Designing a small binder for SdhE

A tryptophan on a helix, with a run of arginines just beyond it, is the most distinctive residue of this site on SdhE, an FAD assembly factor from Pseudomonadota. All structures and binding effects here come from computation, not laboratory measurement.

The target sequence is: MRREERSMLLWRCRRGARELDALLTPFTEQHYESMPTSQRAALGRLLKRQDPEILDWLFNRTRPDEPELGALIDAILEFKVKKKSQSPETE

The starting design, a 91-residue minibinder, is: SEYLYFKKQLKKGIQLKKLLEKELKKRKKLKNIKVKLDIYEYNGIKYVALVLEIGENDEFRNEYGPYYSYKKIDKKEIVKDIIDFLNDFYQ

In silico complex, binder last:
């Protein structure tokens, strides 16, 4: 097969919105291999949503209506926190 | 809720679509990729997204927009980024 699931997800991470590109791509690169199949499928569904809705989720203005999307948003937010703390505290 | 921002996004999307279509037609492997503008509304605000239909179904859509974080967008740079990705994706 010429395309792989990982490559397709990474392609869909490229949104052109700075905030999303800075989170979705590195989150997917770091976590894809460790994700269960159900979470990879949920990531696929998340990436089909429109940018303003995803941003509302990431800014805690709304919540996804699917539990798996909610869990994924929580994981992305946890990744964002770790990424910010790496400069002063994490090695 | 800024209609003027929507009109700017629409003009930009139309220009991007034309530029991208021109570049796709130059390349045998890419010439059948269709480019569309997706105009949608979220929380009363209208957005424009650039969408590429890759393969035989819509699941490989990539949306360049809405553009919350960008005040300046170099259309040629966006088109080059898309073409570079497509070249890598198809070999």
């Amino acid at each position: 097969m010429r395309r792989e699931e990982r490559s397709m997800l990474l392609w869909r991470c490229r949104r052109g919105a700075r905030e999303l590109d800075a989170l979705l791509t590195p989150f997917t690169e770091q976590h894809y291999e460790s994700m269960p199949t159900s979470q990879r499928a949920a990531l696929g569904r998340l990436l089909k949503r429109q940018d303003p809705e995803i941003l509302d989720w990431l800014f805690n203005r709304t919540r996804p209506d699917e539990p798996e999307l909610g869990a994924l948003i929580d994981a992305i937010l946890e990744f964002k926190v770790k990424k910010k703390s790496q400069s002063p505290e994490t090695e | 809720s800024e209609y003027l921002y929507f009109k700017k996004q629409l003009k930009k999307g139309i220009q991007l679509k034309k530029l991208l279509e021109k570049e796709l037609k130059k390349r045998k492997k890419l010439k059948n990729i269709k480019v569309k503008l997706d105009i949608y509304e979220y929380n009363g605000i209208k957005y424009v997204a650039l969408v590429l239909e890759i393969g035989e179904n819509d699941e490989f859509r990539n949306e360049y927009g809405p553009y919350y974080s960008y005040k300046k967008i170099d259309k040629k740079e966006i088109v080059k980024d898309i073409i570079d990705f497509l070249n890598d994706f198809y070999q």

At the outset, binder strands 1 and 2 place Y40, Y42 and Y47 against target P52. Strand 3 and helix 2 meet target M8, W11 and R14, and a binder loop reaches target A17 and R18. Each step makes substitutions in the baseline, the best binder so far, and is compared with it.

Are Y42D and F60L tolerated without loss of affinity? Prediction: no, much affinity is lost. Binder Y42 packs against target P52, E53 and D56 and hydrogen-bonds to D56, while binder F60 rests on target M8. The variant has no reliable bound structure. An aspartate facing acidic residues is a plausible cause, but the two substitutions cannot be separated.

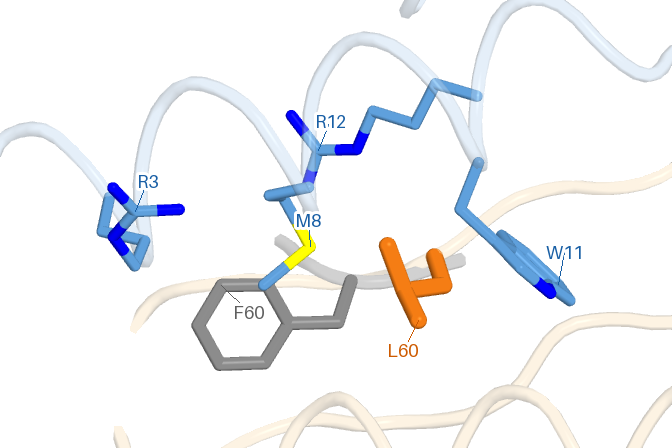
F60L near target M8, W11 and R12, with the old side chain gray, the new one orange and target residues blue. These views use one predicted model apiece and draw its polar contacts as dashes; the text counts only contacts that most of the models share.

Should we expect Y40N with Y70F to leave binding intact, or change it? Prediction: change it, much for the worse. Binder Y40 lies against target Q50 and P52, and loop residue Y70 against target A17 and R18. One substitution removes a ring and the other a hydroxyl. With no trustworthy pose, either could be responsible.

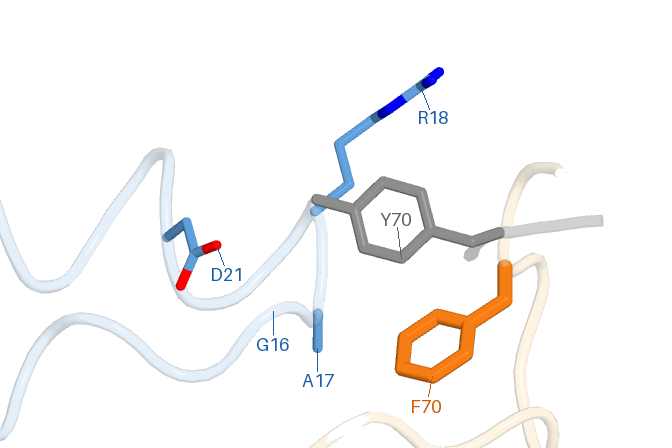
Y70F laid onto the earlier design's pose, near target G16, A17, R18 and D21.

Suppose someone swaps in N57E. Is that an upgrade for binding? Prediction: no, more of a wash. Neither side chain at this strand 3 position keeps steady contact with the target, so the new charge apparently has no partner. The baseline stays.

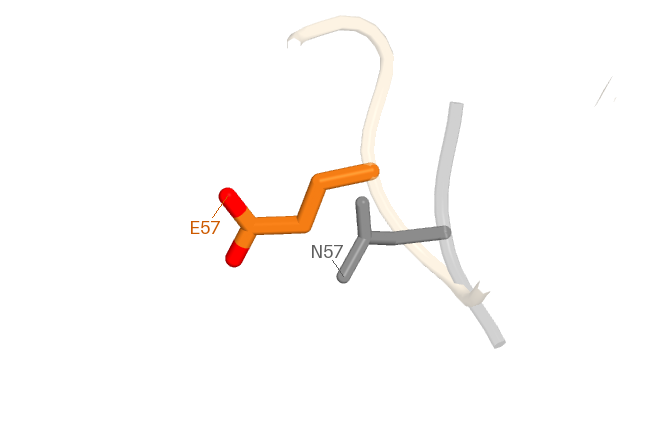
N57E, with no target residue close enough to be drawn.

Do Y47F, R61M and Y70I confer improved recognition of the target? Prediction: no, recognition worsens. Binder F47 still covers target P52, and position 61 of strand 3 only grazes the target before and after. Binder I70, however, loses the tyrosine's hold on target A17 and R18. Elsewhere, binder Y64 leaves target G16 and binder Y67 meets target D51. The lost loop packing is a likely cost, though it is not tested alone.

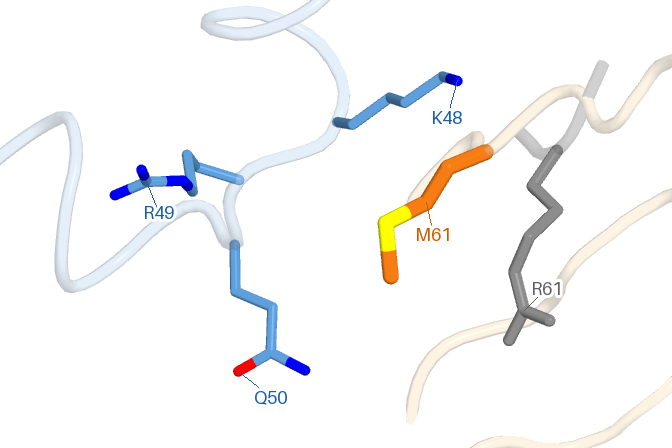
R61M near target K48, R49 and Q50.

Is Y42L tolerated without loss of affinity? Prediction: no, affinity falls steeply, and no dependable pose remains. Leucine is hydrophobic, but it has neither a flat ring for target P52 nor a hydroxyl for target D56. This lone substitution suggests that the position needs more than a greasy side chain.

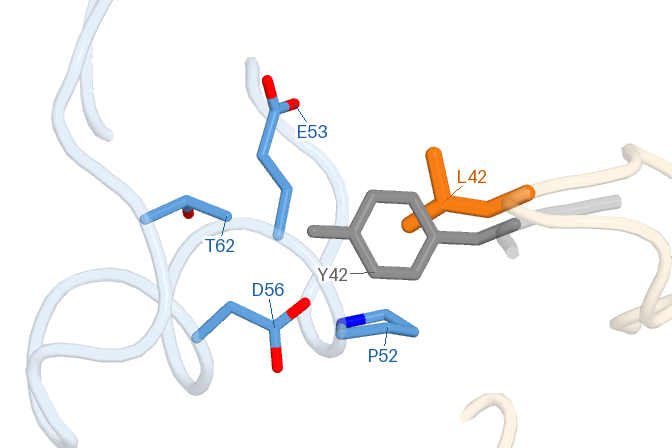
Y42L near target P52, E53 and D56.

Should we expect N57E with E63D to leave binding intact, or change it? Prediction: leave it about intact. Binder position 57 stays out of contact. On strand 3, E63 sits near the like charge of target D51, whereas the shorter D63 brushes target R14 and R15. Binder Y64 also loses target G16, so small gains and losses may cancel. Neither substitution is kept.

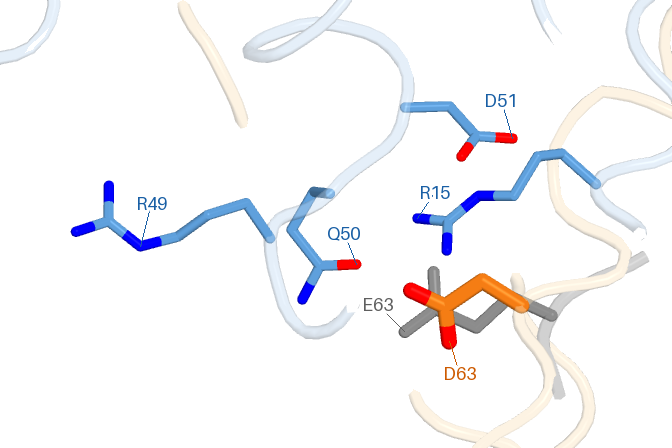
E63D near target R15, Q50 and D51.

Suppose someone swaps in Y40A and F60N. Is that an upgrade? Prediction: no, a severe downgrade. The binder gives up its ring against target Q50 and P52 and its ring against target M8, and no convincing complex emerges. Small or polar replacements probably cover these surfaces poorly, though their shares of the loss are unknown.

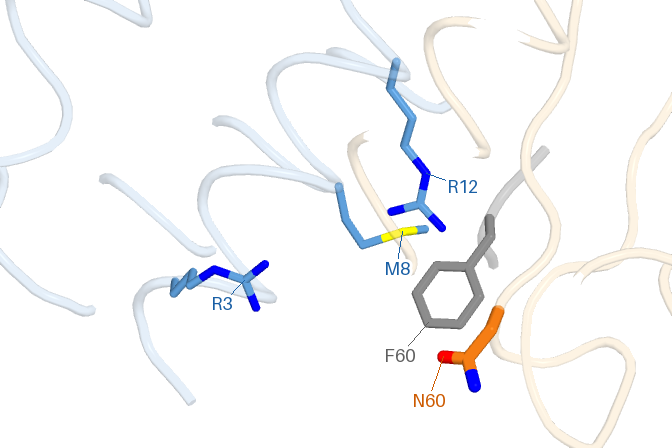
F60N near target R3, M8 and R12.

Does Y40S confer improved recognition? Prediction: no, recognition worsens greatly, leaving the pose uncertain. Serine keeps a hydroxyl but lacks the reach and surface of tyrosine. Since nothing else changes, the binder appears to depend on the bulk of Y40 against target Q50 and P52. Aromatic rings often stack well on proline.

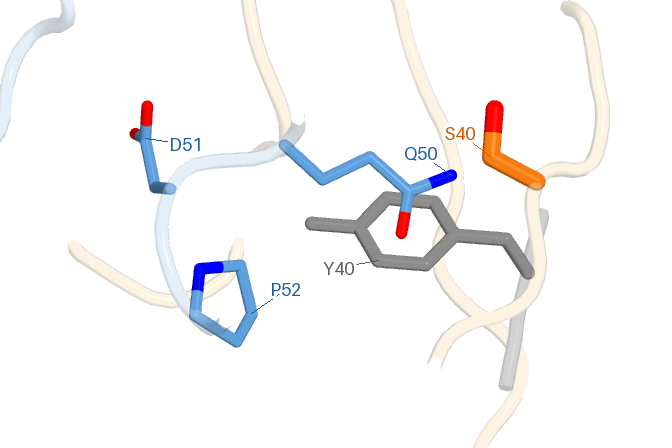
Y40S near target Q50, D51 and P52.

Are E59I, Y70W and D81E tolerated without loss of affinity? Prediction: yes, and affinity even improves. On strand 3, binder E59 makes a backbone hydrogen bond to target R12; I59 instead makes one to target W11 and packs against target M8. Binder W70 covers target G16 and A17, where tyrosine covers A17 and R18. On helix 2, D81 hardly reaches target R14, but the longer E81 forms a salt bridge with it.

Around them, binder F85 takes over from F60 on target M8, binder N62 and Y64 lose packing, and binder R61 approaches the like charge of target R15. No single substitution can take the credit, and all three enter the baseline.

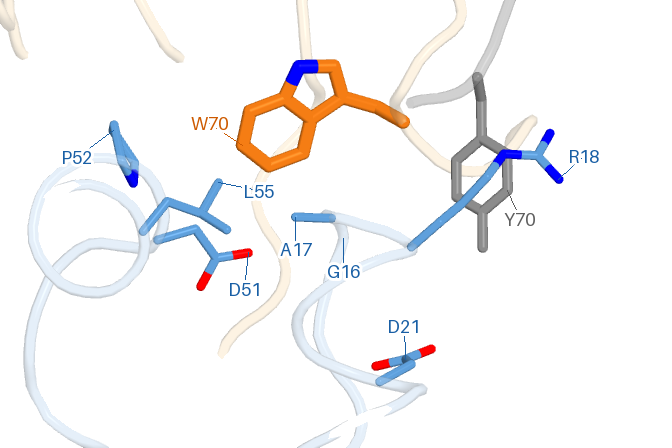
Y70W near target G16, A17, R18, D51, P52 and L55.

Should we expect E63D to leave this baseline's binding intact, or change it? Prediction: change it, for the better. Both side chains pack against target D51 and hydrogen-bond to its backbone, despite the shared charge. The gains lie elsewhere: binder N62 meets target G16, binder K71 meets target R15, and binder W70 makes a backbone hydrogen bond to target R18. The shorter side chain may let its neighbours settle closer. It brings no gain earlier alongside N57E, so context seems to matter. D63 is carried forward.

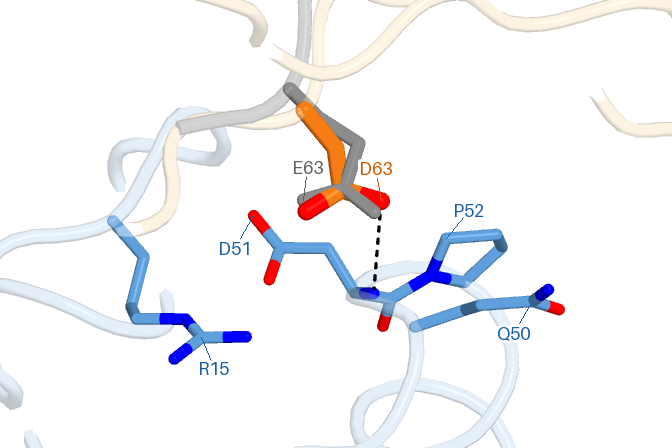
E63D near target R15, Q50, D51 and P52.

Suppose someone swaps in Y40L, I59L and Y68F. Is that an upgrade? Prediction: no, a major downgrade, without a credible pose. In the baseline, binder Y40 covers target Q50 and P52, I59 packs against target M8, and loop residue Y68 has a backbone hydrogen bond to target R18. Losing the Y40 ring fits the earlier results, but the other substitutions may contribute.

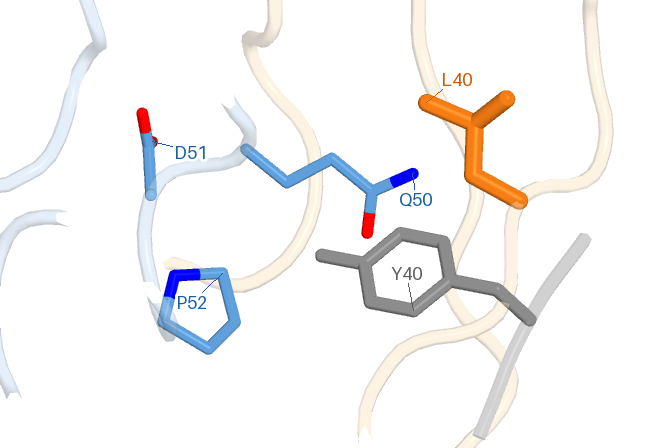
Y40L near target Q50, D51 and P52.

Does F60M confer improved recognition? Prediction: no, recognition is essentially unaffected. Binder F60 now packs against target W11, which methionine only skims. Binder E81 gains contact with that tryptophan, while binder D58, N62 and W70 each give up an interaction. The ring at 60 thus seems dispensable here, although the baseline retains it.

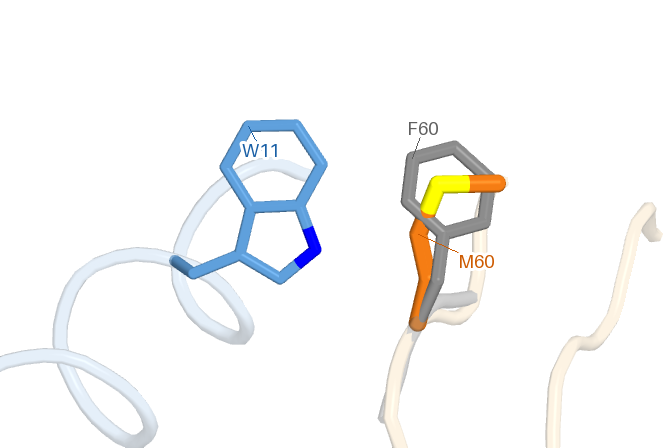
F60M beside target W11.

Are D63N, Y68D and W70N tolerated without loss of affinity? Prediction: no, affinity drops sharply. Binder N63 hydrogen-bonds to target D51 without the charge repulsion, and binder D68 forms a salt bridge with target R18. Yet N70 has no steady contact, whereas W70 now spans target G16, A17, D51, P52 and L55. Binder R61, N62 and S69 lose contacts too. The new polar interactions probably cannot repay the loss of so broad a ring, though its effect is not isolated.

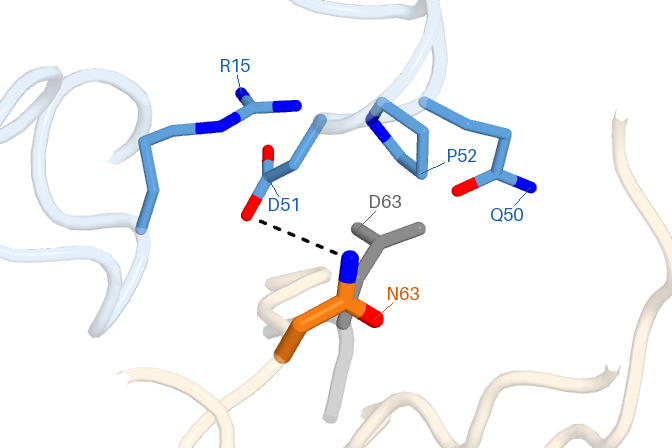
D63N near target R15, Q50, D51 and P52.

Should we expect Y40M with F89N to leave binding intact, or change it? Prediction: change it, greatly for the worse. Besides the ring on target Q50 and P52, the binder loses F89 of helix 2, which lies across target E4, S7 and M8. No pose can be trusted, and because Y40 also changes, the importance of F89 stays unresolved.

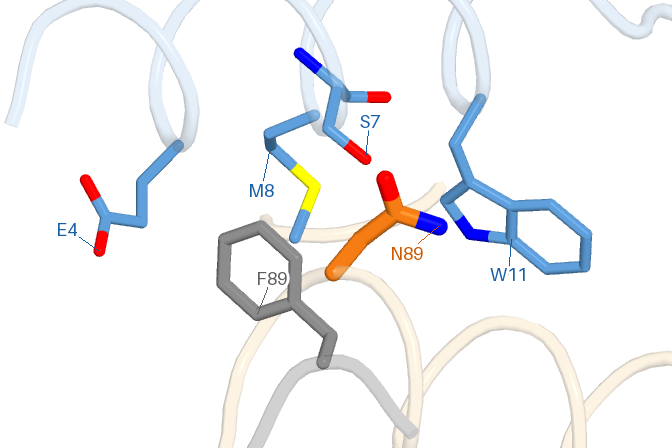
F89N laid onto the earlier design's pose, near target E4, S7, M8 and W11.

Suppose someone swaps in Y40H, Y68W and E81Q. Is that an upgrade? Prediction: no, a large downgrade, with no settled pose. Histidine offers target P52 a smaller, more polar ring. Tryptophan adds bulk where the binder loop hydrogen-bonds to target R18, and glutamine cannot form the salt bridge with target R14. Any of these could matter.

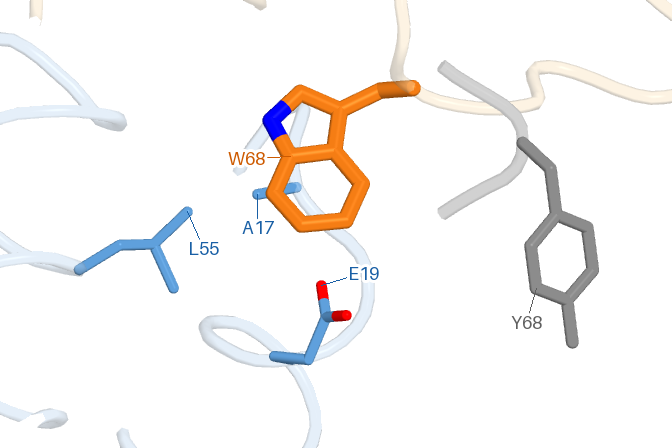
Y68W laid onto the earlier design's pose, near target A17, E19 and L55.

Do D58Q and S69G confer improved recognition? Prediction: yes, recognition improves. On strand 3, Q58 preserves the backbone hydrogen bond to target R12, and also reaches the backbone of target L47 and packs against target K48. Loop residue G69 keeps serine's backbone pairing with target R18, while binder K71 leaves target R15. Glutamine's extra reach is the visible gain, but glycine's flexibility could also help. Both join the baseline.

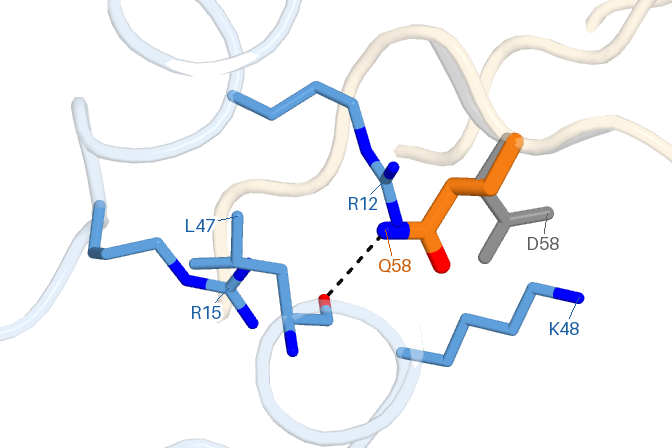
D58Q near target R12, R15, L47 and K48.

Is I59K tolerated without loss of affinity? Prediction: no, the loss is large. Binder I59 packs against target M8 and makes a backbone hydrogen bond to target W11, but lysine holds no steady contact. The pose shifts, and binder Q58 lets go of target R12, L47 and K48. A positive charge probably suits this hydrophobic, arginine-flanked patch poorly.

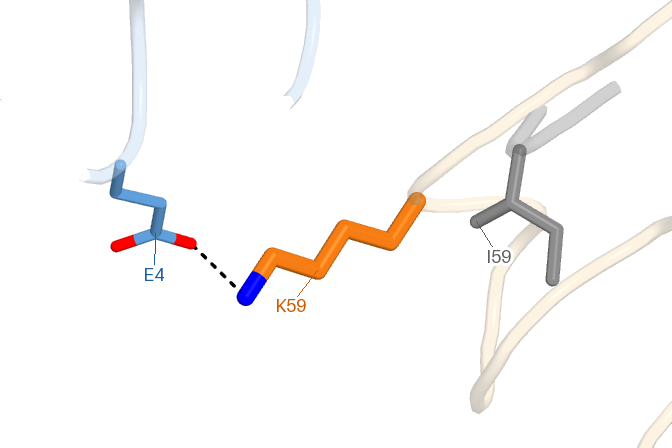
I59K with the old binder laid onto the new pose, near target E4.

The best design overall carries D58Q, E59I, E63D, S69G, Y70W and D81E. Its predicted binding is far better than the starting design's, and its interface is modelled with confidence.

Its sequence is: SEYLYFKKQLKKGIQLKKLLEKELKKRKKLKNIKVKLDIYEYNGIKYVALVLEIGENQIFRNDYGPYYGWKKIDKKEIVKEIIDFLNDFYQ

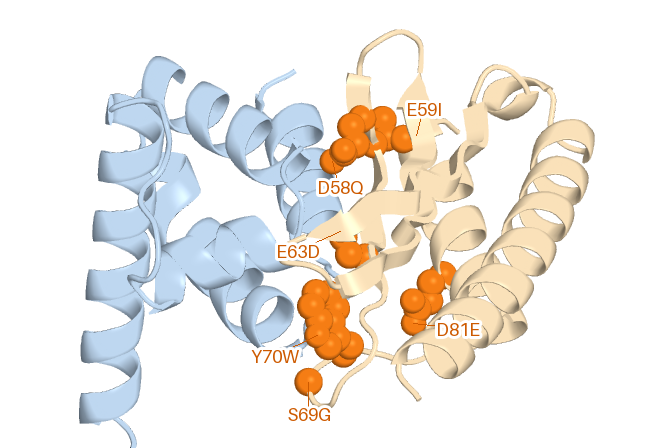
The final complex, with the target pale blue, the binder pale orange and side chains that differ from the start as orange spheres.

What does this target want from a binder? The predictions favor tyrosines at binder positions 40 and 42, covering target P52, with Y42 hydrogen-bonding to target D56. They favor a hydrophobic side chain at binder 59 against target M8. Binder F60, I82, F85 and F89 complete the cover over the target helix bearing M8 and W11, and position 60 also accepts methionine.

Around the target's arginine-rich loop, the predictions favor binder W70 over target G16 and A17, E81 paired with target R14, and backbone pairing between G69 and target R18. Binder Q58 reaches target L47 and K48. These four residues arrive in combinations, so their individual worth is less certain. The short acid at binder 63 helps in the later setting, and in the final model it forms a salt bridge with target R15, as binder K71 does with target D21.

The predictions argue against replacing Y40 or Y42, putting lysine at binder 59, or trading the large ring at binder 70 for a smaller side chain, even when new polar contacts come with the trade.